The target is a pyrin domain-containing protein from Euacanthomorphacea.

Target sequence: MPRSIKQLLAETLEDLSQKDLDKFVFQLLDRSGEPRVRRCRVEGKSRLDIVDVLVSTFTEDKAVDVTVEILGSIGCNHQAETLCEFSRSQWQHIWVIL

Starting minibinder sequence: SNKGEQERKKRAFFREVKKVLEEFLRKNGREPSHSEFAELMLEVVPAMPDLTIDQMERFFLEEAKRPDLRVWLIETFAKVRKLYANQ

Folding the sequences together gives this model.
């Protein structure tokens, strides 16, 4: 199945244990600077709802960057690399086309 | 012929895209984000006045065989059209 960025983010968050998801949400709420995610938008929400919050808060491009940053900070390096690999893979094939 | 002309235009288009991407890489040390790539493609539009945005998208989709890449490119050109309309 072809994947949009939102679907990729959703698959990434679904791959996390509940413990790691809780860490992810904690780090998301603990970010300094703008834009901020308010606790009421993510607490008790589904992984899909959290993806919607990420994209609406940060935009599509920044949501990927923020997700990779948080995954690295909580030790979910496999998931962070998988997300980075998607973009790298697209660029590898684009360069072959050119 | 029409077929030969389209192939010439396609090659010229990919050459221009490669040029713009290589300059981005040189300046920034990384590939562009999805939105940055759409902005770069918007820059190609006036540089290639004999091509429409639809033709540019088609040239990419003729070469892109992977389903994930095709979706990514379709979304890229949706962004390009949105940017173009807002000029």
């Amino acid at each position: 199945m072809p994947r949009s960025i939102k679907q990729l983010l959703a698959e990434t968050l679904e791959d996390l244990s509940q413990k790691d998801l809780d860490k992810f949400v904690f780090q998301l709420l603990d970010r300094s600077g703008e834009p901020r995610v308010r606790r009421c938008r993510v607490e008790g929400k589904s992984r899909l709802d959290i993806v919607d919050v990420l994209v609406s808060t940060f935009t599509e491009d920044k949501a990927v960057d923020v997700t990779v940053e948080i995954l690295g900070s909580i030790g979910c390096n496999h998931q962070a690399e998988t997300l980075c690999e998607f973009s790298r893979s697209q660029w590898q094939h684009i360069w072959v086309i050119l | 012929s029409n077929k030969g002309e389209q192939e010439r235009k396609k090659r010229a288009f990919f050459r221009e895209v490669k040029k713009v991407l290589e300059e981005f890489l040189r300046k920034n040390g990384r590939e562009p984000s999805h939105s940055e790539f759409a902005e770069l493609m918007l820059e190609v539009v006036p540089a290639m006045p004999d091509l429409t945005i639809d033709q540019m998208e088609r040239f990419f989709l003729e070469e892109a065989k992977r389903p994930d890449l095709r979706v990514w490119l379709i979304e890229t050109f949706a962004k390009v059209r949105k940017l173009y309309a807002n000029q």

All structures and effects on binding are computed rather than measured, and reflect a prediction model's assessment of the interface.

## Trial 1: E31Q/W72F

Under E31Q/W72F, interaction with the target is predicted to be disfavoured. In the binder's loop, Gln31 keeps the hydrogen bond to target Trp95. On binder helix 4, Phe72 still meets target Gln90 and Ile94 but loses Trp91, which the larger tryptophan reaches. Reduced aromatic coverage may explain the decline.

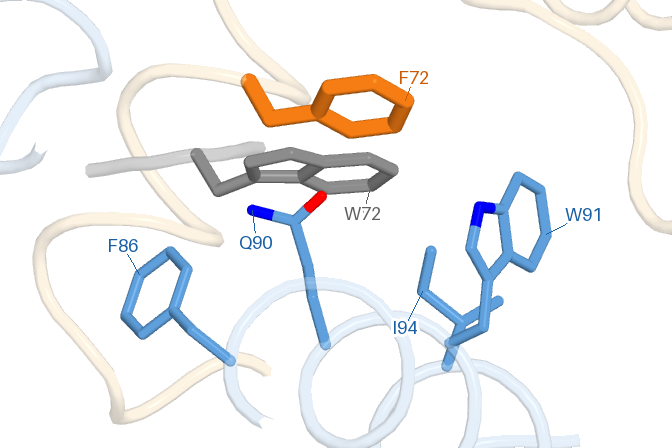
W72F beside target Gln90, Trp91 and Ile94, with the old side chain gray, the new one orange and target residues blue. Throughout, dashed lines are the polar contacts of just the one model drawn; the discussion ignores those that don't recur across predictions.

## Trial 2: S33A/E63D

The model calls S33A/E63D about neutral for binding, and the starting design remains the parent sequence. Lacking a hydroxyl, binder Ala33 loses the hydrogen bond to target Asp61 but still touches it. On binder helix 3, Asp63 meets target Ile97 as glutamate does. The lost bond appears to matter little.

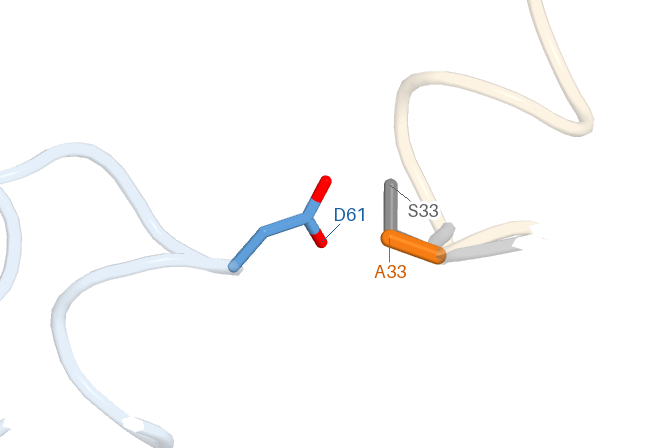
S33A beside target Asp61.

## Trial 3: F14A/E75F

For F14A/E75F, predicted binding improves, and both edits enter the parent sequence. Binder Glu75 lies against target Ser4, near the like charge of Glu60. With phenylalanine here the modelled binder sits differently, resting the ring on target Asn77, Ala80, Glu81 and Cys84. Binder His34 and Ser35 gain contacts with target Glu85, while Ser33 leaves target Asp61.

On binder helix 1, Ala14 only grazes target Leu98, whereas Phe14 covers both Ile97 and Leu98. Relief of repulsion and the new ring contacts may outweigh that loss, although neither edit is tested alone.

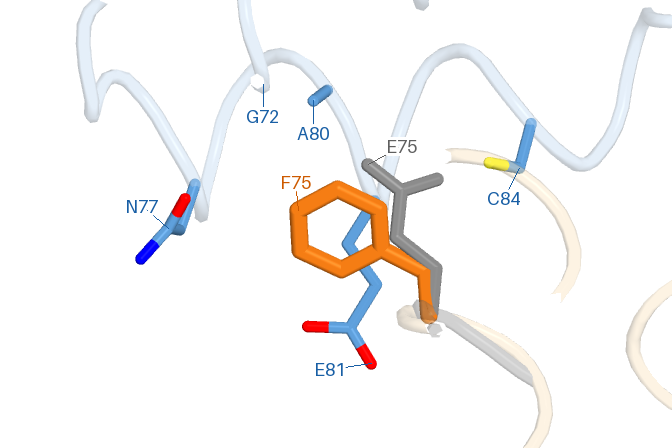
E75F near target Asn77, Ala80, Glu81 and Cys84, with the old binder laid onto the new pose.

## Trial 4: D68N/F75T

Under D68N/F75T, interaction is predicted to be strongly disfavoured. On binder helix 4, Asn68 removes a negative charge near target Asp65 and Glu69, and its hydrogen bond moves from target Gln90 to the Asp65 backbone. Binder Thr75 keeps only target Glu81 among the ring's partners. Lost packing plausibly outweighs any electrostatic relief.

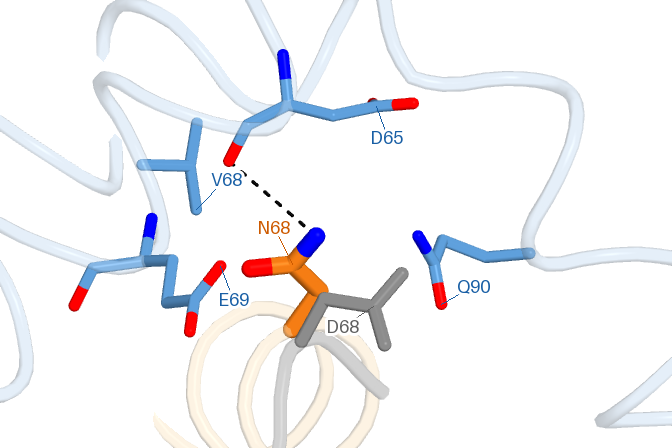
D68N beside target Asp65, Glu69 and Gln90.

## Trial 5: W72M/F75E

The model calls W72M/F75E a heavy loss for binding. Binder Trp72 spans target Cys84, Gln90, Trp91 and Ile94, but methionine reaches only Ile94. The binder shifts, and its restored Glu75 again lies near the like charge of target Glu60. This suggests that the helix 4 rings help hold the parent's orientation.

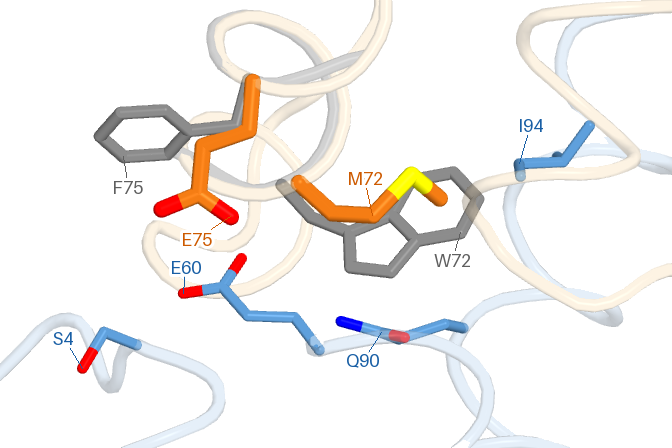
W72M/F75E near target Ser4, Glu60, Gln90 and Ile94, with the old binder laid onto the new pose.

## Trial 6: H34N/R66N

For H34N/R66N, predicted binding deteriorates sharply. In the parent, His34 on helix 2 touches target Cys84 and Glu85, and loop residue Arg66 lies against and hydrogen-bonds to target His93. Asparagine may be too small for these roles, but the variant cannot be placed reliably, so its contacts are unknown.

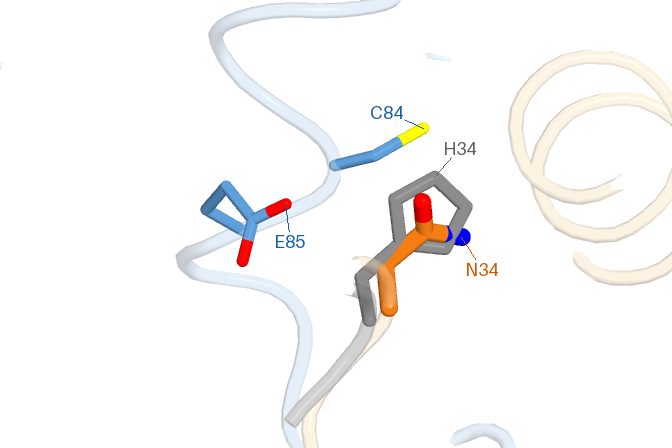
H34N near target Cys84 and Glu85, with the variant laid onto the parent's pose.

## Trial 7: F37L/W72M

Under F37L/W72M, interaction is expected to be strongly disfavoured. The edits remove binder rings from helices 2 and 4, both of which contact target Trp91 in the parent. No dependable binding arrangement emerges. Since both replacements remain hydrophobic, size or flat shape may matter as well.

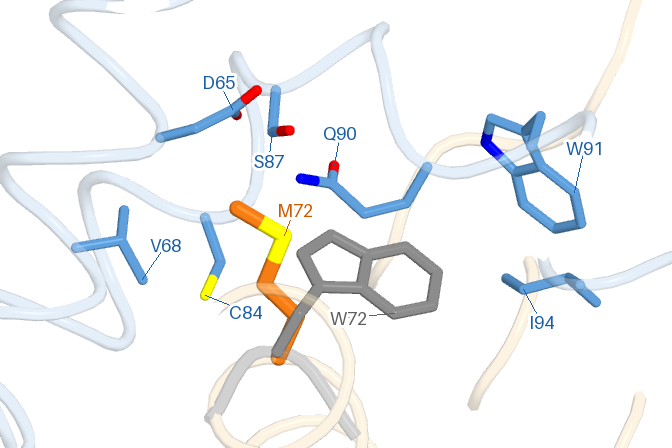
W72M among target Cys84, Gln90, Trp91 and Ile94.

## Trial 8: E22N/E31Q

The model rates E22N/E31Q a large setback for binding. On binder helix 1, Asn22 almost loses the contact that glutamate makes with target Trp95. However, binder Gln31 keeps target Trp91 and adds packing and a hydrogen bond with Trp95. These mixed changes do not explain so large a decline.

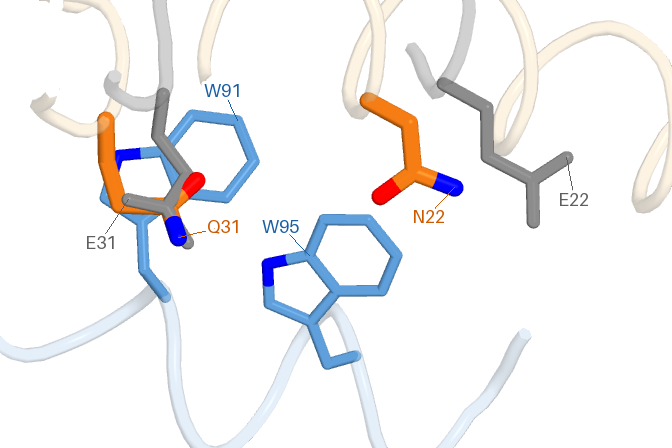
E22N/E31Q beside target Trp91 and Trp95.

## Trial 9: F60T/L69P

For F60T/L69P, computed binding deteriorates greatly. The parent's Phe60, on helix 3, covers target Ile97 and Leu98, and its Leu69 meets target Gln90 and Ile94. The variant's position is uncertain. Threonine offers less nonpolar surface and proline can distort helix 4, so either could contribute.

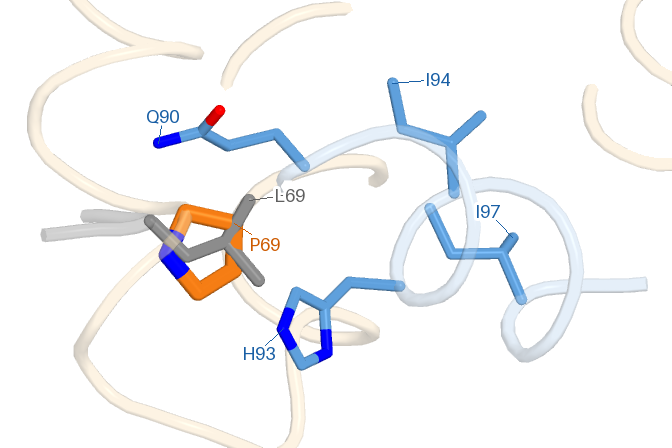
L69P near target Gln90, His93, Ile94 and Ile97.

## Trial 10: L69E/F75I

Under L69E/F75I, modelled interaction is strongly disfavoured. Binder Glu69 touches and hydrogen-bonds to target His93, giving up leucine's contacts with Gln90 and Ile94. Binder Ile75 retains target Ala80, Glu81 and Cys84 but misses Asn77, and binder Arg66 loses its bond to target His93. The new polar contact appears a poor exchange for these losses.

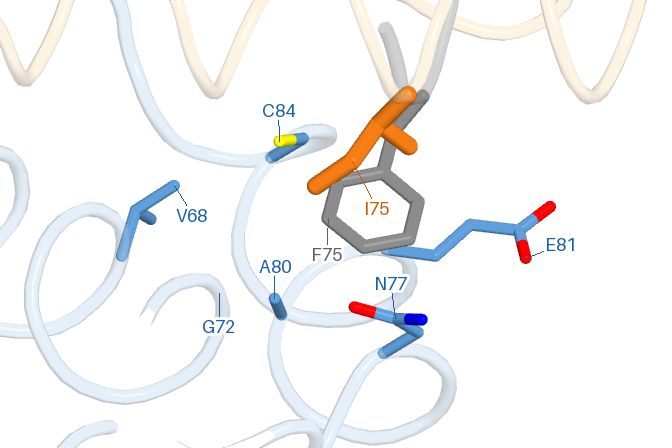
F75I near target Asn77, Ala80, Glu81 and Cys84.

## Trial 11: K18R/L21E

The model calls K18R/L21E a major loss for binding. On the parent's helix 1, Lys18 touches target Leu98, and Leu21 rests against target Trp91 and Trp95. The variant has no trustworthy placement. Arginine conserves the charge, whereas glutamate introduces one at a nonpolar contact, a plausible but unproven cause.

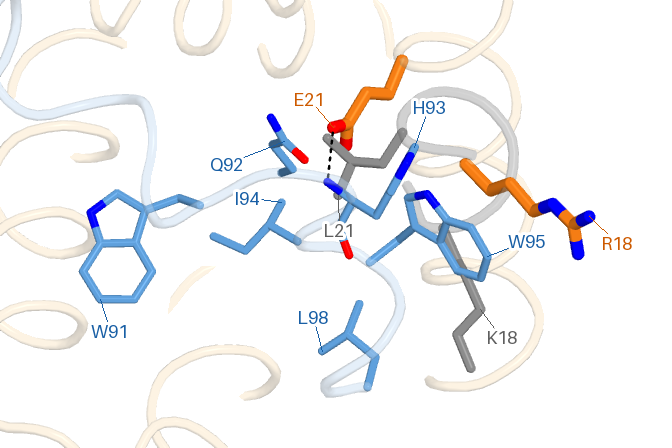
K18R/L21E near target Trp91, Trp95 and Leu98.

## Trial 12: E22Y/L69N

For E22Y/L69N, predicted binding falls steeply. Binder Tyr22 maintains contact with target Trp95. Binder Asn69 hydrogen-bonds to target Gln90 and touches His93, but leaves Ile94. As with Glu69, a polar side chain at this binder position seems unable to replace leucine's hydrophobic contact.

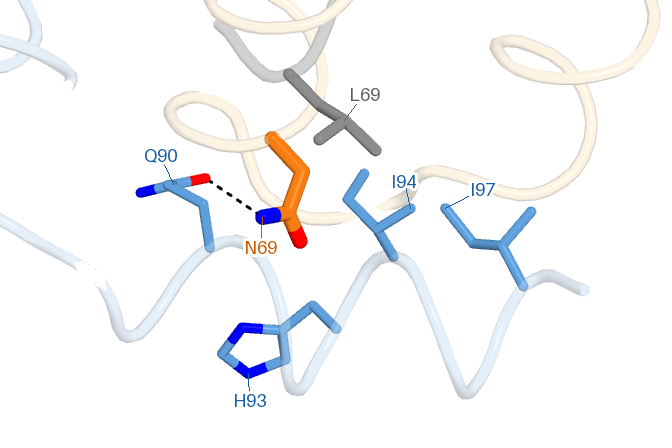
L69N beside target Gln90, His93 and Ile94.

## Trial 13: P32F/E63D

Under P32F/E63D, interaction is predicted to be favoured, and both edits join the parent sequence. In the binder's loop, Phe32 loses proline's backbone hydrogen bond to target Trp91 but lies against both Trp91 and Ile94. Binder Phe37 and Phe60 also gain target Ile94, while binder Leu21 and Phe37 leave target Trp91. Binder Asp63 retains target Ile97.

The aromatic cluster around target Ile94 is a likely explanation. E63D also appears in the neutral pair of trial 2, but in a different pose, so its share remains unresolved.

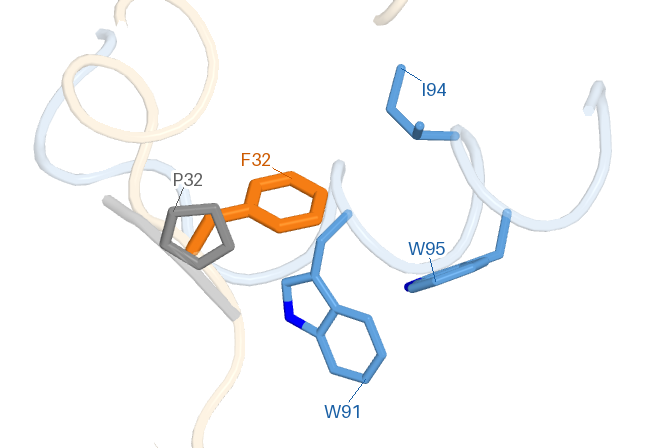
P32F beside target Trp91, Ile94 and Trp95.

## Trial 14: L21A/F60Y

The model judges L21A/F60Y far worse for binding. In the parent, Leu21 meets target Trp95, and Phe60 covers target Ile94, Ile97 and Leu98. The variant's contacts cannot be assigned reliably. Alanine may leave a gap, and tyrosine's hydroxyl may suit this nonpolar patch poorly.

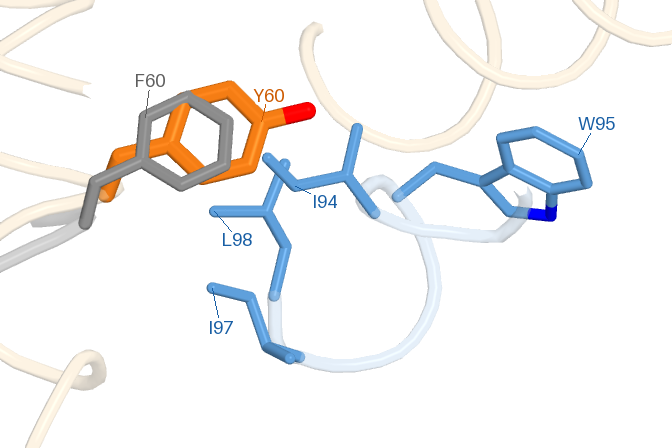
F60Y near target Ile94, Ile97 and Leu98.

## Trial 15: F60M/D68V

For F60M/D68V, modelled binding deteriorates sharply. Binder Met60 keeps target Ile94 and Ile97 but loses Leu98. Valine at binder position 68 touches target Asp65, Val68 and Gln90, removing both the like-charge pairing and the hydrogen bond to Gln90. That bond also disappears with D68N, so it may matter, although neither edit is isolated.

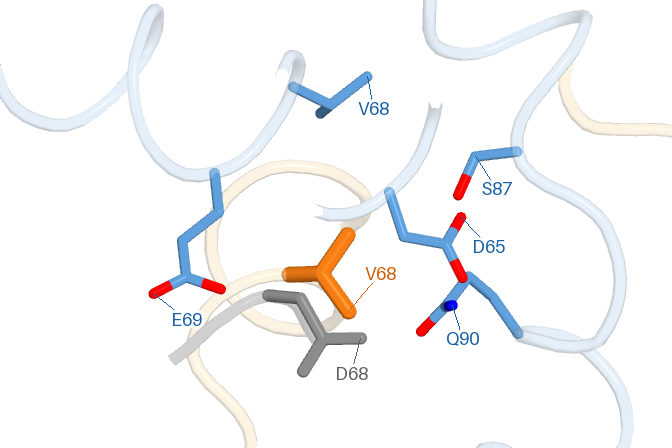
D68V beside target Asp65, Val68, Glu69 and Gln90.

## Trial 16: E31K/R66D

Under E31K/R66D, interaction is expected to be heavily disfavoured. Both edits reverse charges in binder loops, where Glu31 touches target Trp91 and Arg66 touches target His93. The model finds no convincing position for the variant, and the parent's contacts do not reveal the cause.

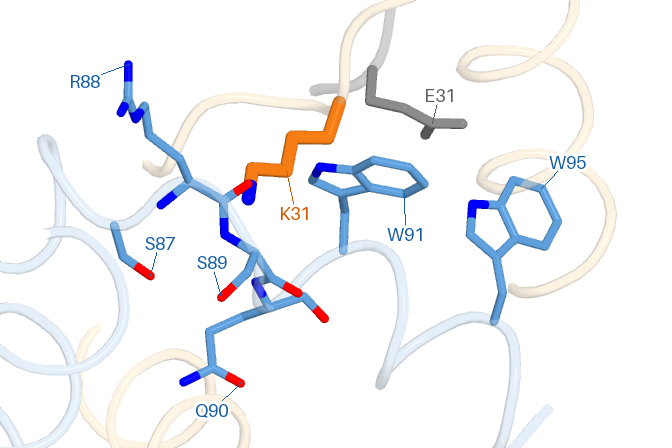
E31K near target Trp91 and Trp95, with the variant laid onto the parent's pose.

## Trial 17: V17F/W72F

The model calls V17F/W72F a large loss for binding. The parent's Val17, on helix 1, meets target Leu98, and its Trp72 spans target Cys84, Gln90 and Ile94. How the variant docks is unclear. Phenylalanine may crowd the first site and underfill the second, the latter consistent with trial 1.

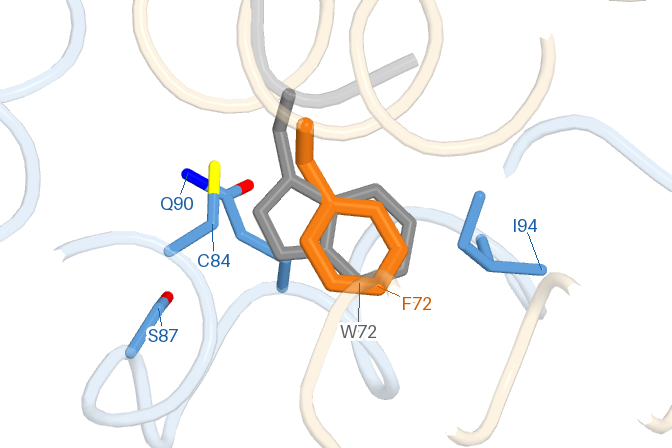
W72F near target Cys84, Gln90 and Ile94, with the variant laid onto the parent's pose.

## What the predictions favour

The best design comes from trial 13 and carries F14A/P32F/E63D/E75F. Its modelled interface is confident, and its predicted binding is far better than that of the starting design.

Final sequence: SNKGEQERKKRAFAREVKKVLEEFLRKNGREFSHSEFAELMLEVVPAMPDLTIDQMERFFLEDAKRPDLRVWLIFTFAKVRKLYANQ

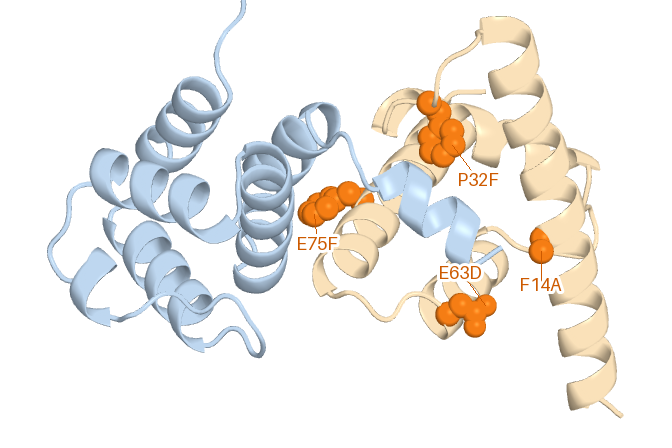
The final complex, with the target pale blue, the binder pale orange and side chains that differ from the start as orange spheres.

Because edits come in pairs, preferences at single positions are inferences. The predictions favour broad hydrophobic coverage of target Trp91, Ile94, Trp95, Ile97 and Leu98. Binder Phe32, Phe37, Phe60, Leu69 and Trp72 surround target Ile94, while binder Leu21 and Val17 supply aliphatic contacts to target Trp95 and Leu98. A large ring at binder position 75 covers a second patch, formed by target Gly72, Asn77, Ala80, Glu81 and Cys84.

Polar residues complete the interface. Binder Ser33 and Ser35 hydrogen-bond to target Glu85, binder Asp68 bonds to target Gln90, and binder Lys82 forms a salt bridge with target Glu81.

The predictions disfavour polar residues at binder positions 21 and 69, proline at 69, reversed charges at 31 and 66, and the tested replacements of Asp68, despite its acidic neighbours. Above all, they favour keeping phenylalanine at 60 and 75 and tryptophan at 72 over smaller or more polar side chains.